# Fitting a nanobody to a mixed surface on PagR

This site on the transcriptional repressor PagR from Peptoniphilus sets hydrophobic helix side chains among acids, bases and the exposed backbone of loops. A binder has to cover the oily parts while compensating any polar group that it takes away from water.

The target sequence is: MKKKIDKLENTAELLKVMAHPIRLRIVKNLIDNGPANVGSMQAKFHIPQPTVSSHLGKLRRAGILIANRNGTEIYYKVENEFILRLAKTLFKN

The starting binder, a 124-residue nanobody (VHH), is: EVQLVESGGGLVQPGGSLRLSCAASGFTISYRDVIGWVRRAPGKGEELVARLVILLGSTSYADSVKGRFTISADISKNTAYLQMNSLRVEDTAVYYCAKQSLFQPIGIGYFQYWGQGTLVTVSS

Predicted starting complex, target first:
């Protein structure tokens, strides 16, 4: 039987995955600039591609990002409404 | 019906200032909106001069206007603004307010709703 305990566990996992400076930068960038691929984020953040890919994977598996294929490229976007509300609190100037 | 109406254009001398307004009607500006200002100078193409992501308050500007123009919005008045300072003759153009949804790419082609435009003439 899944109850409100499962909802709190899912929320806690989302917060844990958000708690990293690179992942916060990725989420903010995707909100500000729209969907992006690994290469564009690597170039913007000046971070090695394997590192960006690893963080994207963590964000995607946690349901914070979705990945869409467009031709030979994979583009990531934020689709989680809880994350959008949290981002307003965390990032709004 | 969704409408954007620009106002505040006119004739101004070089070095002067103007504030353009963009009043929204038929919808309320929300945190899921992105507002842009696009200009078209006579005989020239369109240029995205300013962009505001309402959710985060993030702004971006064309290099040609950085440090001189400021985009903002007042949600309580359902209105967006473009403050234009230190105006130059090359800023002469029709200025359009435009709107897109959050998560659309950056680019003039992604704006879905456009105002009618307001003329700004910078001349001695």
């Amino acid at each position: 039987m899944k109850k409100k305990i499962d909802k709190l566990e899912n929320t806690a996992e989302l917060l844990k995955v958000m708690a990293h400076p690179i992942r916060l930068r990725i989420v903010k960038n995707l909100i500000d600039n729209g969907p992006a691929n690994v290469g564009s984020m690597q170039a913007k953040f000046h971070i090695p591609q394997p590192t960006v890919s690893s963080h994207l994977g963590k964000l995607r598996r946690a349901g914070i990002l979705i990945a869409n294929r467009n031709g030979t490229e994979i583009y990531y976007k934020v689709e989680n409404e809880f994350i959008l509300r949290l981002a307003k609190t965390l990032f709004k100037n | 019906e969704v409408q954007l109406v620009e106002s505040g254009g006119g004739l101004v001398q070089p070095g002067g200032s103007l504030r353009l307004s963009c009043a929204a009607s038929g919808f309320t500006i929300s945190y899921r909106d992105v507002i842009g200002w696009v200009r078209r100078a006579p005989g020239k193409g369109e240029e995205l001069v300013a962009r505001l992501v309402i959710l985060l308050g993030s702004t971006s500007y064309a290099d040609s206007v950085k440090g001189r123009f400021t985009i903002s919005a007042d949600i309580s008045k359902n209105t967006a603004y473009l403050q234009m300072n230190s105006l130059r003759v090359e800023d002469t153009a029709v200025y359009y307010c435009a709107k897109q949804s959050l998560f659309q790419p950056i680019g003039i082609g992604y704006f879905q709703y456009w105002g009618q435009g307001t003329l700004v003439t910078v001349s001695s």

All structures here, and all judgments that binding rises, falls or holds, are computed rather than measured. Numbering runs sequentially along each chain and follows no antibody scheme. Each step mutates the binder's recognition loops (CDRs) in the parent, the best design so far, and only an improved variant replaces that parent.

## Step 1: leucine in place of Arg32, isoleucine in place of Leu102, valine in place of Gln104

Arg32 in CDR1 forms a salt bridge with target Glu81. In CDR3, Leu102 rests on target Ile31, and Gln104 grazes target Gly34 and Pro35. Is predicted binding enhanced in this variant?

No, it is greatly diminished, and no reliable complex emerges. Losing the salt bridge may contribute, but the three mutations cannot be separated.

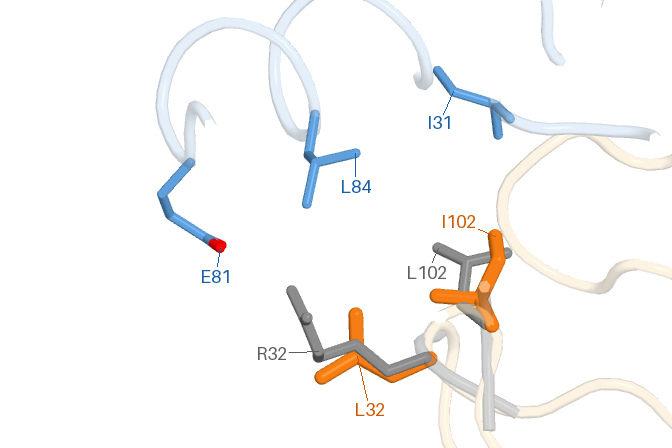
Leucine in place of Arg32 and isoleucine in place of Leu102 are overlaid on the parent's pose, with old side chains gray, new ones orange, and target Ile31, Glu81 and Leu84 blue. Dashes in these pictures mark polar contacts in a single prediction; a bond that most other predictions lack is treated as absent in the text.

## Step 2: phenylalanine in place of Leu55

Leu55 in CDR2 lies against target Ile31 and Lys88. Is phenylalanine likely to reinforce the interaction?

No, it is predicted to undermine it severely, leaving the binder's placement uncertain. Both residues are hydrophobic, so the rigid ring's size or shape is the probable trouble.

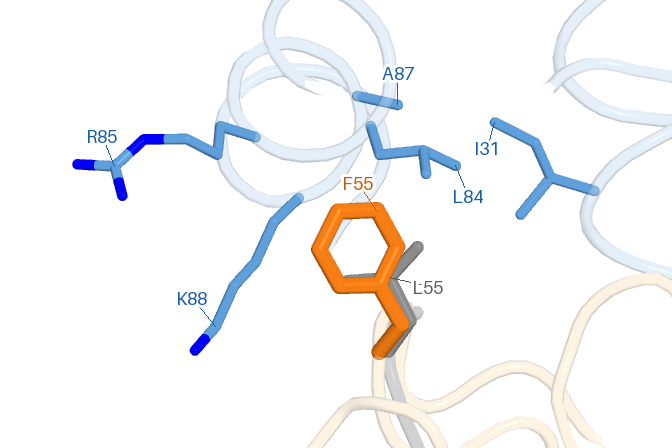
Phenylalanine in place of Leu55 is shown with target Ile31, Leu84 and Lys88.

## Step 3: threonine in place of Leu56, proline in place of Gly57, threonine in place of Ser58

In CDR2, Leu56 covers target Ile31, Ala87 and Phe91, Gly57 has no steady partner, and Ser58 hydrogen-bonds to target Asp32. True or false: this variant would outperform the parent in predicted binding.

False, it would fall far short, with no dependable pose. Threonine may cover the hydrophobic patch poorly and proline may distort the loop, though neither is tested alone.

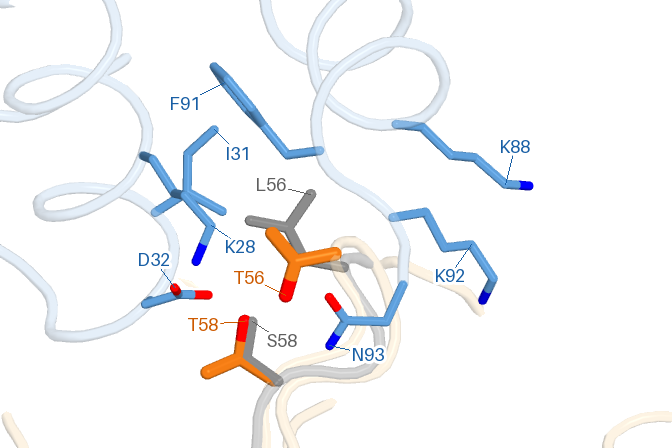
Threonines in place of Leu56 and Ser58 are overlaid on the parent's pose near target Ile31, Asp32 and Phe91.

## Step 4: glutamate in place of Tyr31

Tyr31 in CDR1 hydrogen-bonds to target Glu81. Does glutamate enhance predicted binding?

Yes, it is enhanced, and this variant becomes the parent. Glu31 lies along target Lys88 and forms a salt bridge with it, while binder Arg32 gains contact with target Leu84. Pairing opposite charges probably more than repays the lost hydrogen bond.

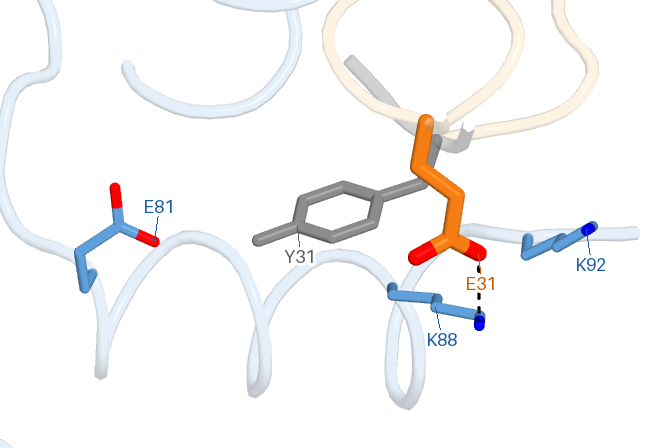
Glutamate in place of Tyr31 is shown with target Glu81, Lys88 and Lys92.

## Step 5: aspartate in place of Glu31, glycine in place of Arg32, threonine in place of Gln104

Glu31 pairs with target Lys88, Arg32 engages target Glu81 and Leu84, and Gln104 brushes target Gly34 and Pro35. Are these mutations likely to reinforce the interaction?

No, they are expected to undermine it. Asp31 keeps the salt bridge and Thr104 still brushes target Pro35, but Gly32 makes no lasting contact. That makes glycine the main suspect, without proving it responsible.

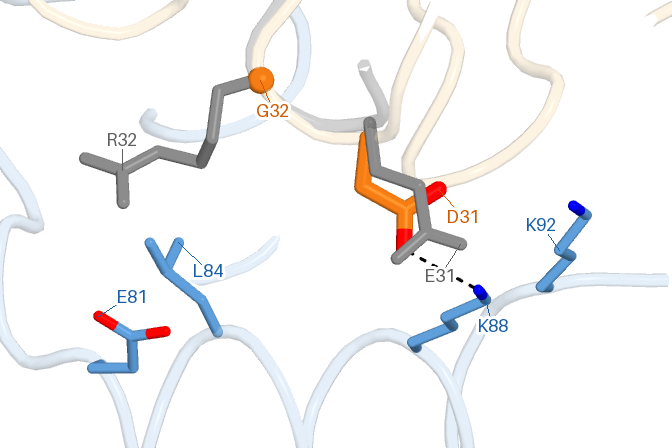
Aspartate in place of Glu31 and glycine in place of Arg32 appear with target Glu81, Leu84 and Lys88.

## Step 6: tyrosine in place of Val53

Val53 in CDR2 sits against target Asp32. True or false: the tyrosine variant would outperform the parent in modelled binding.

False, it would underperform badly and cannot be placed with confidence. There may be too little room here for an aromatic ring.

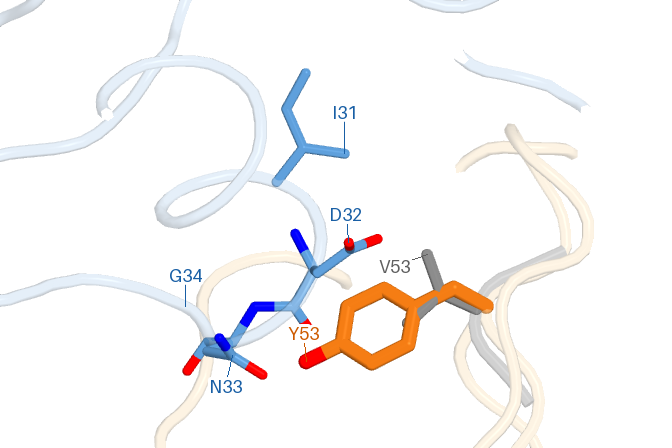
Tyrosine in place of Val53 is overlaid on the parent's pose near target Ile31, Asp32 and Asn33.

## Step 7: tyrosine in place of Leu55

In the current parent, Leu55 nestles against target Leu84 and Lys88. Is predicted binding enhanced by tyrosine?

No, it is sharply diminished, and the complex is poorly defined. Together with the phenylalanine result, this suggests that the helix surface suits a branched aliphatic side chain better than a ring.

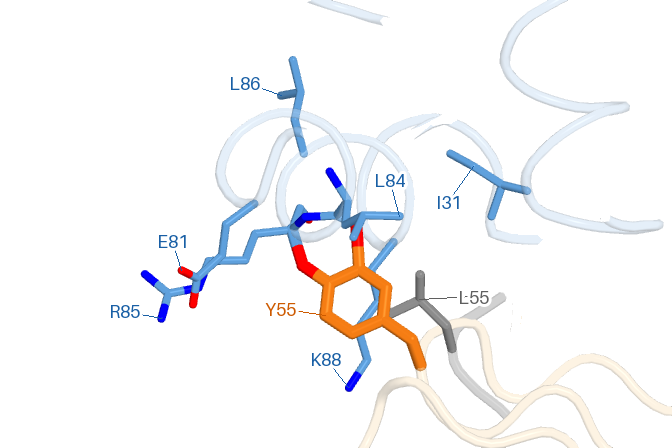
Tyrosine in place of Leu55 is shown with target Ile31, Leu84 and Lys88.

## Step 8: leucine in place of Glu31

Glu31 both leans on target Lys88 and pairs with its charge. Is leucine likely to reinforce the interaction?

No, it is predicted to undermine it heavily, and no trustworthy pose results. Leucine could meet the lysine's carbon chain, but it lacks the polar tip of glutamate or tyrosine, which appears to matter here.

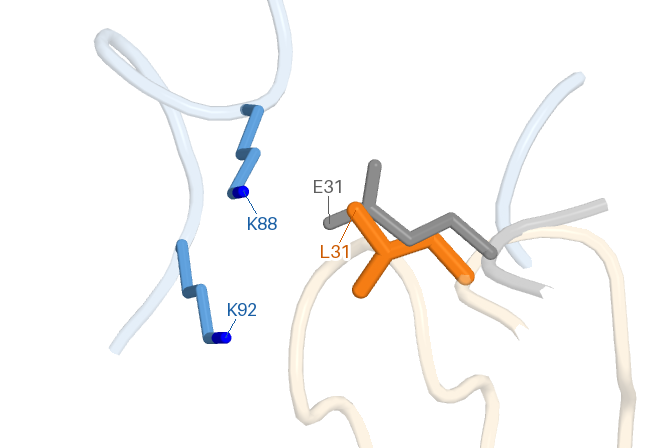
Leucine in place of Glu31 is shown with target Lys88 and Lys92.

## Step 9: isoleucine in place of Pro105

Pro105 in CDR3 only skims target Asn33 and Pro35. True or false: the isoleucine variant would beat the parent in predicted binding.

False, it would trail far behind, with its position unresolved. Such light contacts do not explain the loss. Proline's constrained backbone may help shape the loop.

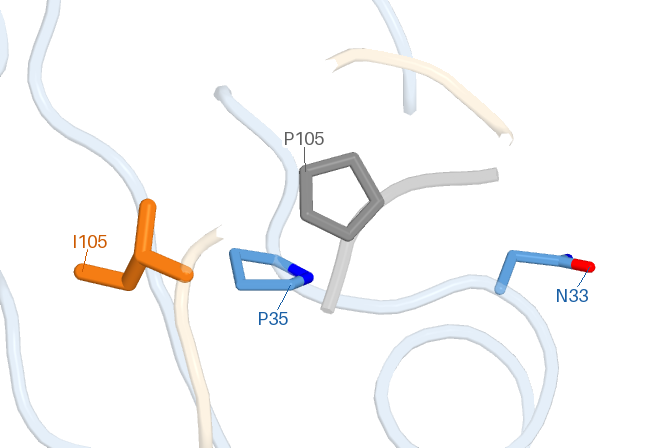
Isoleucine in place of Pro105 is overlaid on the parent's pose near target Asn33 and Pro35.

## Step 10: glutamine in place of Arg51

Arg51 in CDR2 hydrogen-bonds to the backbone of target Asp32. Does glutamine enhance computed binding?

No, it greatly diminishes it. Gln51 makes only glancing contact with that aspartate, and the hydrogen bond is gone. Glutamine can donate such bonds but probably lacks arginine's reach.

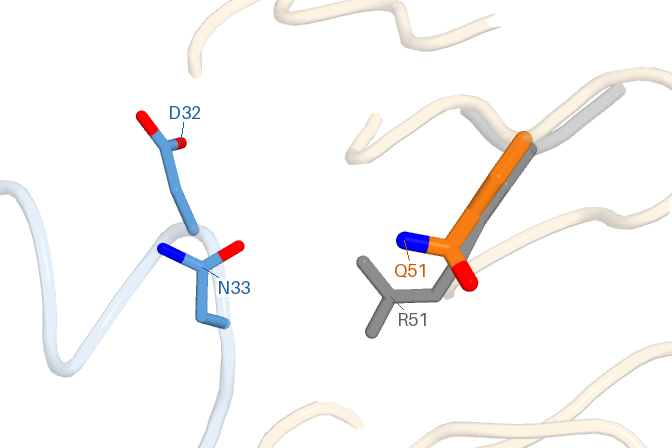
Glutamine in place of Arg51 is shown with target Asp32 and Asn33.

## Step 11: tryptophan in place of Val53

Val53 presents a compact side chain to target Asp32. Is tryptophan likely to reinforce the interaction?

No, it is expected to undermine it severely, and no convincing complex forms. As with tyrosine, crowding is the likely cause.

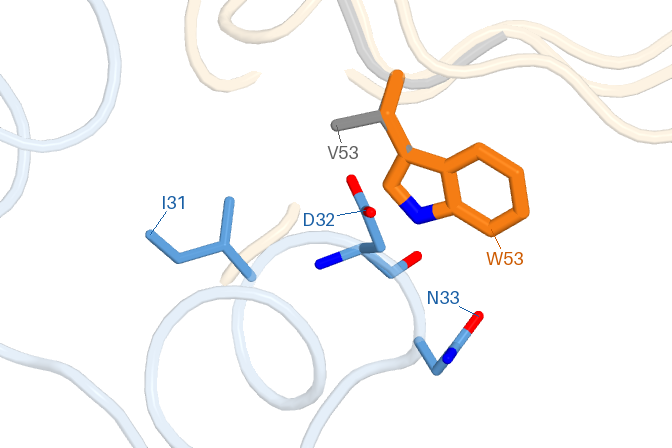
Tryptophan in place of Val53 is overlaid on the parent's pose near target Ile31, Asp32 and Asn33.

## Step 12: tyrosine in place of Arg32

Arg32 forms a salt bridge with target Glu81 and rests on target Leu84. True or false: the tyrosine variant would outperform the parent in predicted binding.

True, and it becomes the parent. Tyr32 hydrogen-bonds to target Glu81 and Arg85 while lying against target Glu81 and Leu84. Binder Glu31 also gains a salt bridge with that arginine. A ring tipped with a hydroxyl seems to suit this mixed patch, and removing a positive charge may let the target arginine approach.

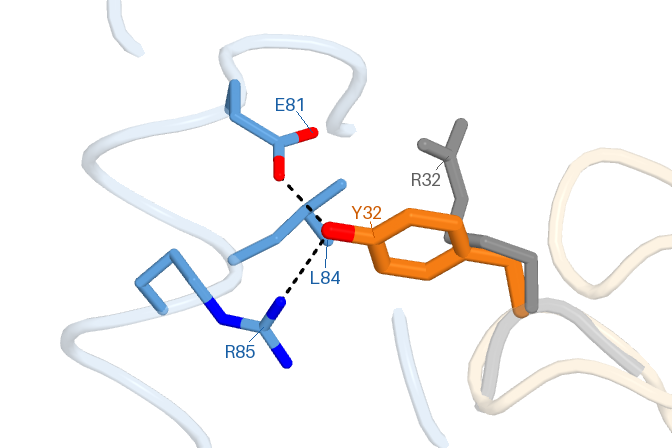
Tyrosine in place of Arg32 is shown with target Glu81, Leu84 and Arg85.

## Step 13: leucine in place of Tyr32

Tyr32 engages target Glu81, Leu84 and Arg85. Is predicted binding enhanced by leucine?

No, it is diminished. Leu32 just reaches target Leu84, and binder Glu31 loses its bridge to target Arg85. Hydrophobicity alone apparently cannot replace tyrosine's length and hydrogen bonds.

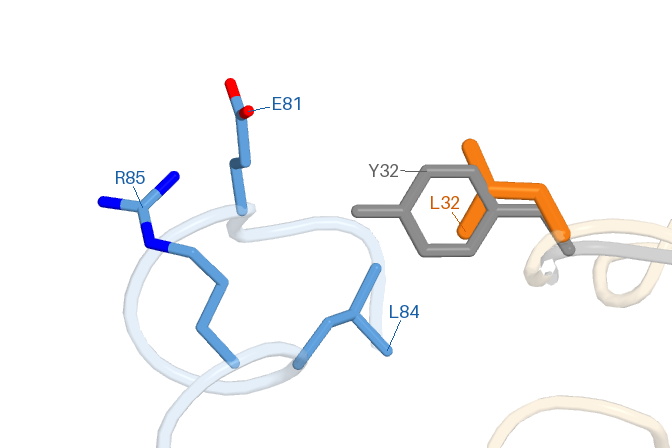
Leucine in place of Tyr32 is shown with target Glu81, Leu84 and Arg85.

## Step 14: leucine in place of Ile106

Ile106 in CDR3 rests against target Asn33. Is its isomer likely to reinforce the interaction?

No, it is predicted to undermine it greatly. Leu106 touches target Asn33 and Gly34, and binder Leu102 settles onto target Ile31, while binder Glu31 loses its packing against target Lys88. These modest shifts do not explain so large a drop.

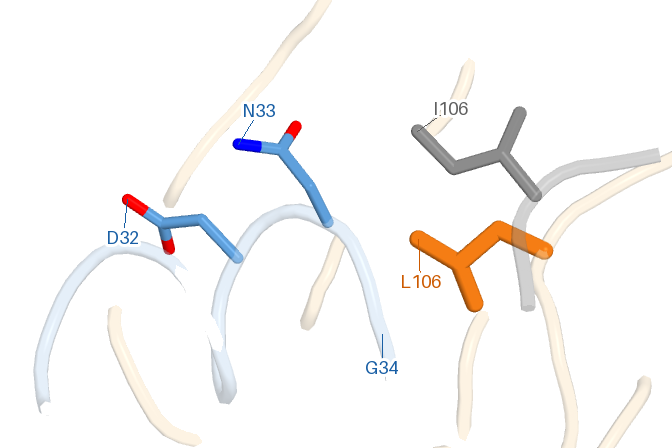
Leucine in place of Ile106 is shown with target Asp32, Asn33 and Gly34.

## Step 15: glutamine in place of Tyr32, methionine in place of Gln104, tryptophan in place of Pro105

Tyr32 contacts target Glu81, Leu84 and Arg85, Gln104 grazes target Gly34 and Pro35, and Pro105 now sits on target Pro35. True or false: this variant would outperform the parent in modelled binding.

False, it would do far worse, with no settled pose. Tyr32 and Pro105 have each been costly to replace alone, so both losses may contribute.

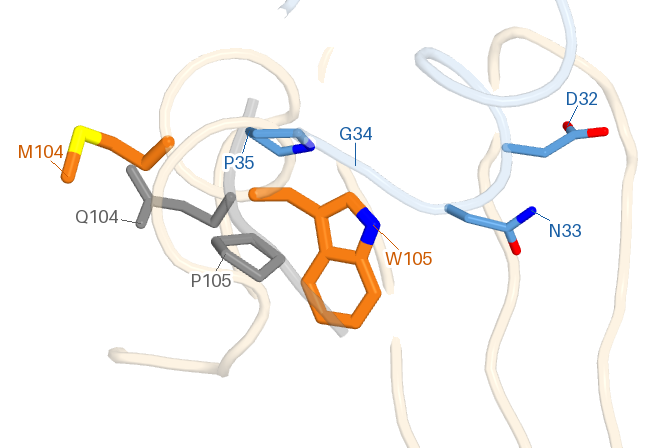
Methionine in place of Gln104 and tryptophan in place of Pro105 are overlaid on the parent's pose near target Asn33, Gly34 and Pro35.

## Step 16: tryptophan in place of Glu31, glutamine in place of Leu55, asparagine in place of Ser58

Glu31 pairs with target Arg85 and Lys88, Leu55 lies on target Leu84 and Lys88, and Ser58 hydrogen-bonds to target Asp32. Is predicted binding enhanced in this variant?

No, it is steeply diminished, and the binder's orientation is unclear. Removing the acid and making a hydrophobic contact polar are both plausible causes.

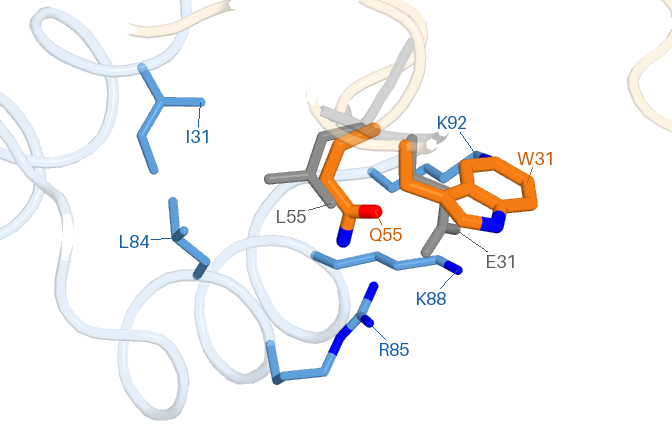
Tryptophan in place of Glu31 and glutamine in place of Leu55 are overlaid on the parent's pose near target Leu84, Arg85 and Lys88.

## Step 17: glutamine in place of Leu55, arginine in place of Ser58, tryptophan in place of Leu102

Leu55 meets target Leu84 and Lys88, Ser58 bonds to target Asp32, and Leu102 lightly touches target Ile31 and Gly34. Are these mutations likely to reinforce the interaction?

No, they are expected to undermine it severely, leaving no credible arrangement. Arginine could in principle pair with the aspartate, but added bulk or the loss of Leu55 may outweigh any attraction.

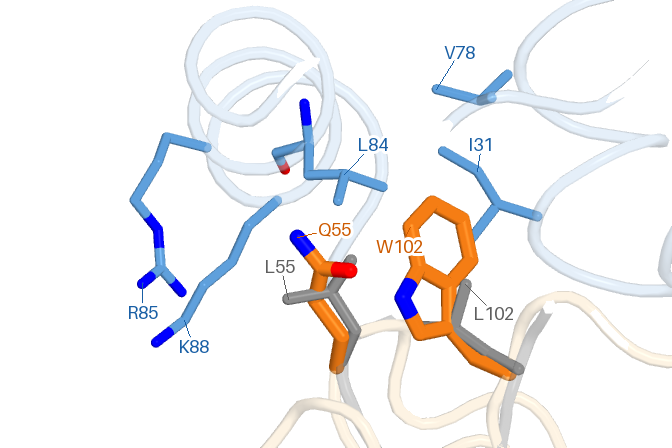
Glutamine in place of Leu55 and tryptophan in place of Leu102 are overlaid on the parent's pose near target Ile31, Val78 and Leu84.

## Step 18: asparagine in place of Val53, isoleucine in place of Leu102, alanine in place of Ile106

Val53 rests on target Asp32, Leu102 skims target Ile31 and Gly34, and Ile106 leans on target Asn33. True or false: this variant would outperform the parent in predicted binding.

True, and all three mutations are kept. Asn53 hydrogen-bonds to the backbone of target Ile31 and Asp32, and Ala106 forms a backbone-to-backbone hydrogen bond with target Asn33. Ile102 brushes target Leu30, Ile31, Gly34, Pro35 and Leu84. Binder Leu56 adds contact with target Asp32 and a backbone bond with target Asn93, although binder Glu31 loses its packing against target Lys88. Compact side chains may let the backbones approach, but no single mutation can take the credit.

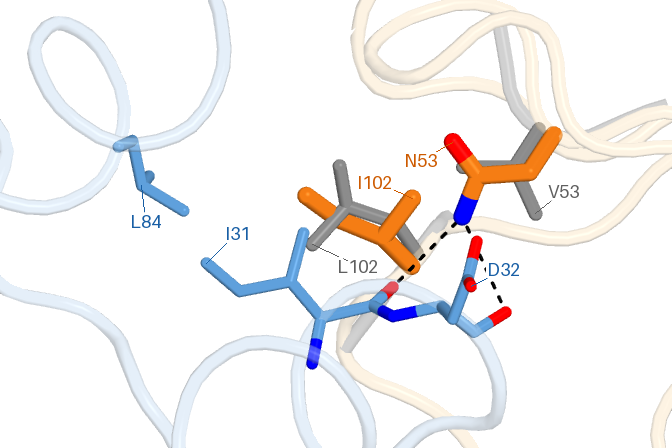
Asparagine in place of Val53 and isoleucine in place of Leu102 appear with target Ile31, Asp32 and Leu84.

## Step 19: leucine in place of Arg51

Arg51 still hydrogen-bonds to the backbone of target Asp32. Does leucine enhance predicted binding?

No, it diminishes it. Leu51 finds no steady partner, and binder Asn53 and Leu56 also lose their respective hydrogen bond and packing with that aspartate. The long arginine probably both reaches the target and steadies its neighbours.

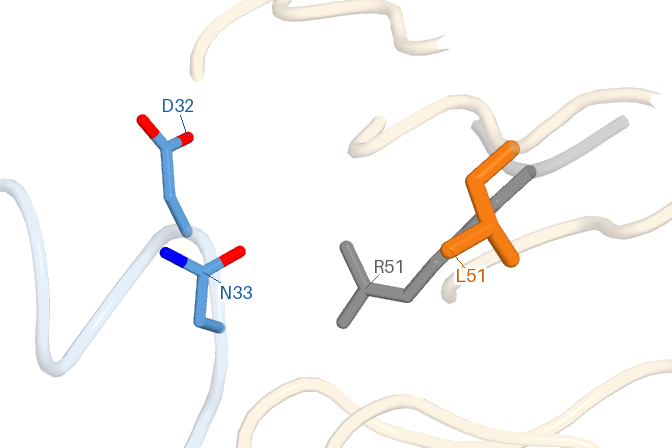
Leucine in place of Arg51 is shown with target Asp32 and Asn33.

## What this target wants from a binder

The best design comes from step 18, and its predicted binding is far better than the start's. It carries Glu31, Tyr32, Asn53, Ile102 and Ala106, and its interface is modelled with confidence.

Its sequence is: EVQLVESGGGLVQPGGSLRLSCAASGFTISEYDVIGWVRRAPGKGEELVARLNILLGSTSYADSVKGRFTISADISKNTAYLQMNSLRVEDTAVYYCAKQSIFQPAGIGYFQYWGQGTLVTVSS

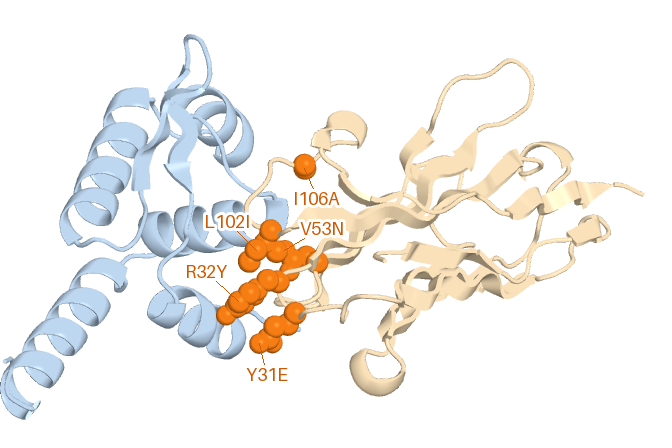
The whole final complex is shown with the target pale blue, the binder pale orange and side chains that differ from the start as orange spheres.

In CDR1, the predictions favor an acid at position 31 to pair with target Lys88, and tyrosine at 32 to hydrogen-bond to target Glu81 while covering target Leu84.

In CDR2, they favor hydrogen bonding around target Asp32 from the long Arg51, the compact Asn53 and the small Ser58. Leucines supply the hydrophobic contact, with Leu55 on target Leu84 and Lys88, and Leu56 on target Ile31, Ala87 and Phe91.

In CDR3, the favored design sets Phe103, which is never varied, against target Glu79 and Leu84, Pro105 against target Pro35, and the backbone of Ala106 against that of target Asn33. Asn53, Ile102 and Ala106 are supported only as a group.

The predictions argue against aromatic rings at binder positions 53 and 55, leucine at 31, 32 or 106, a shorter side chain at 51, and giving up the proline at 105.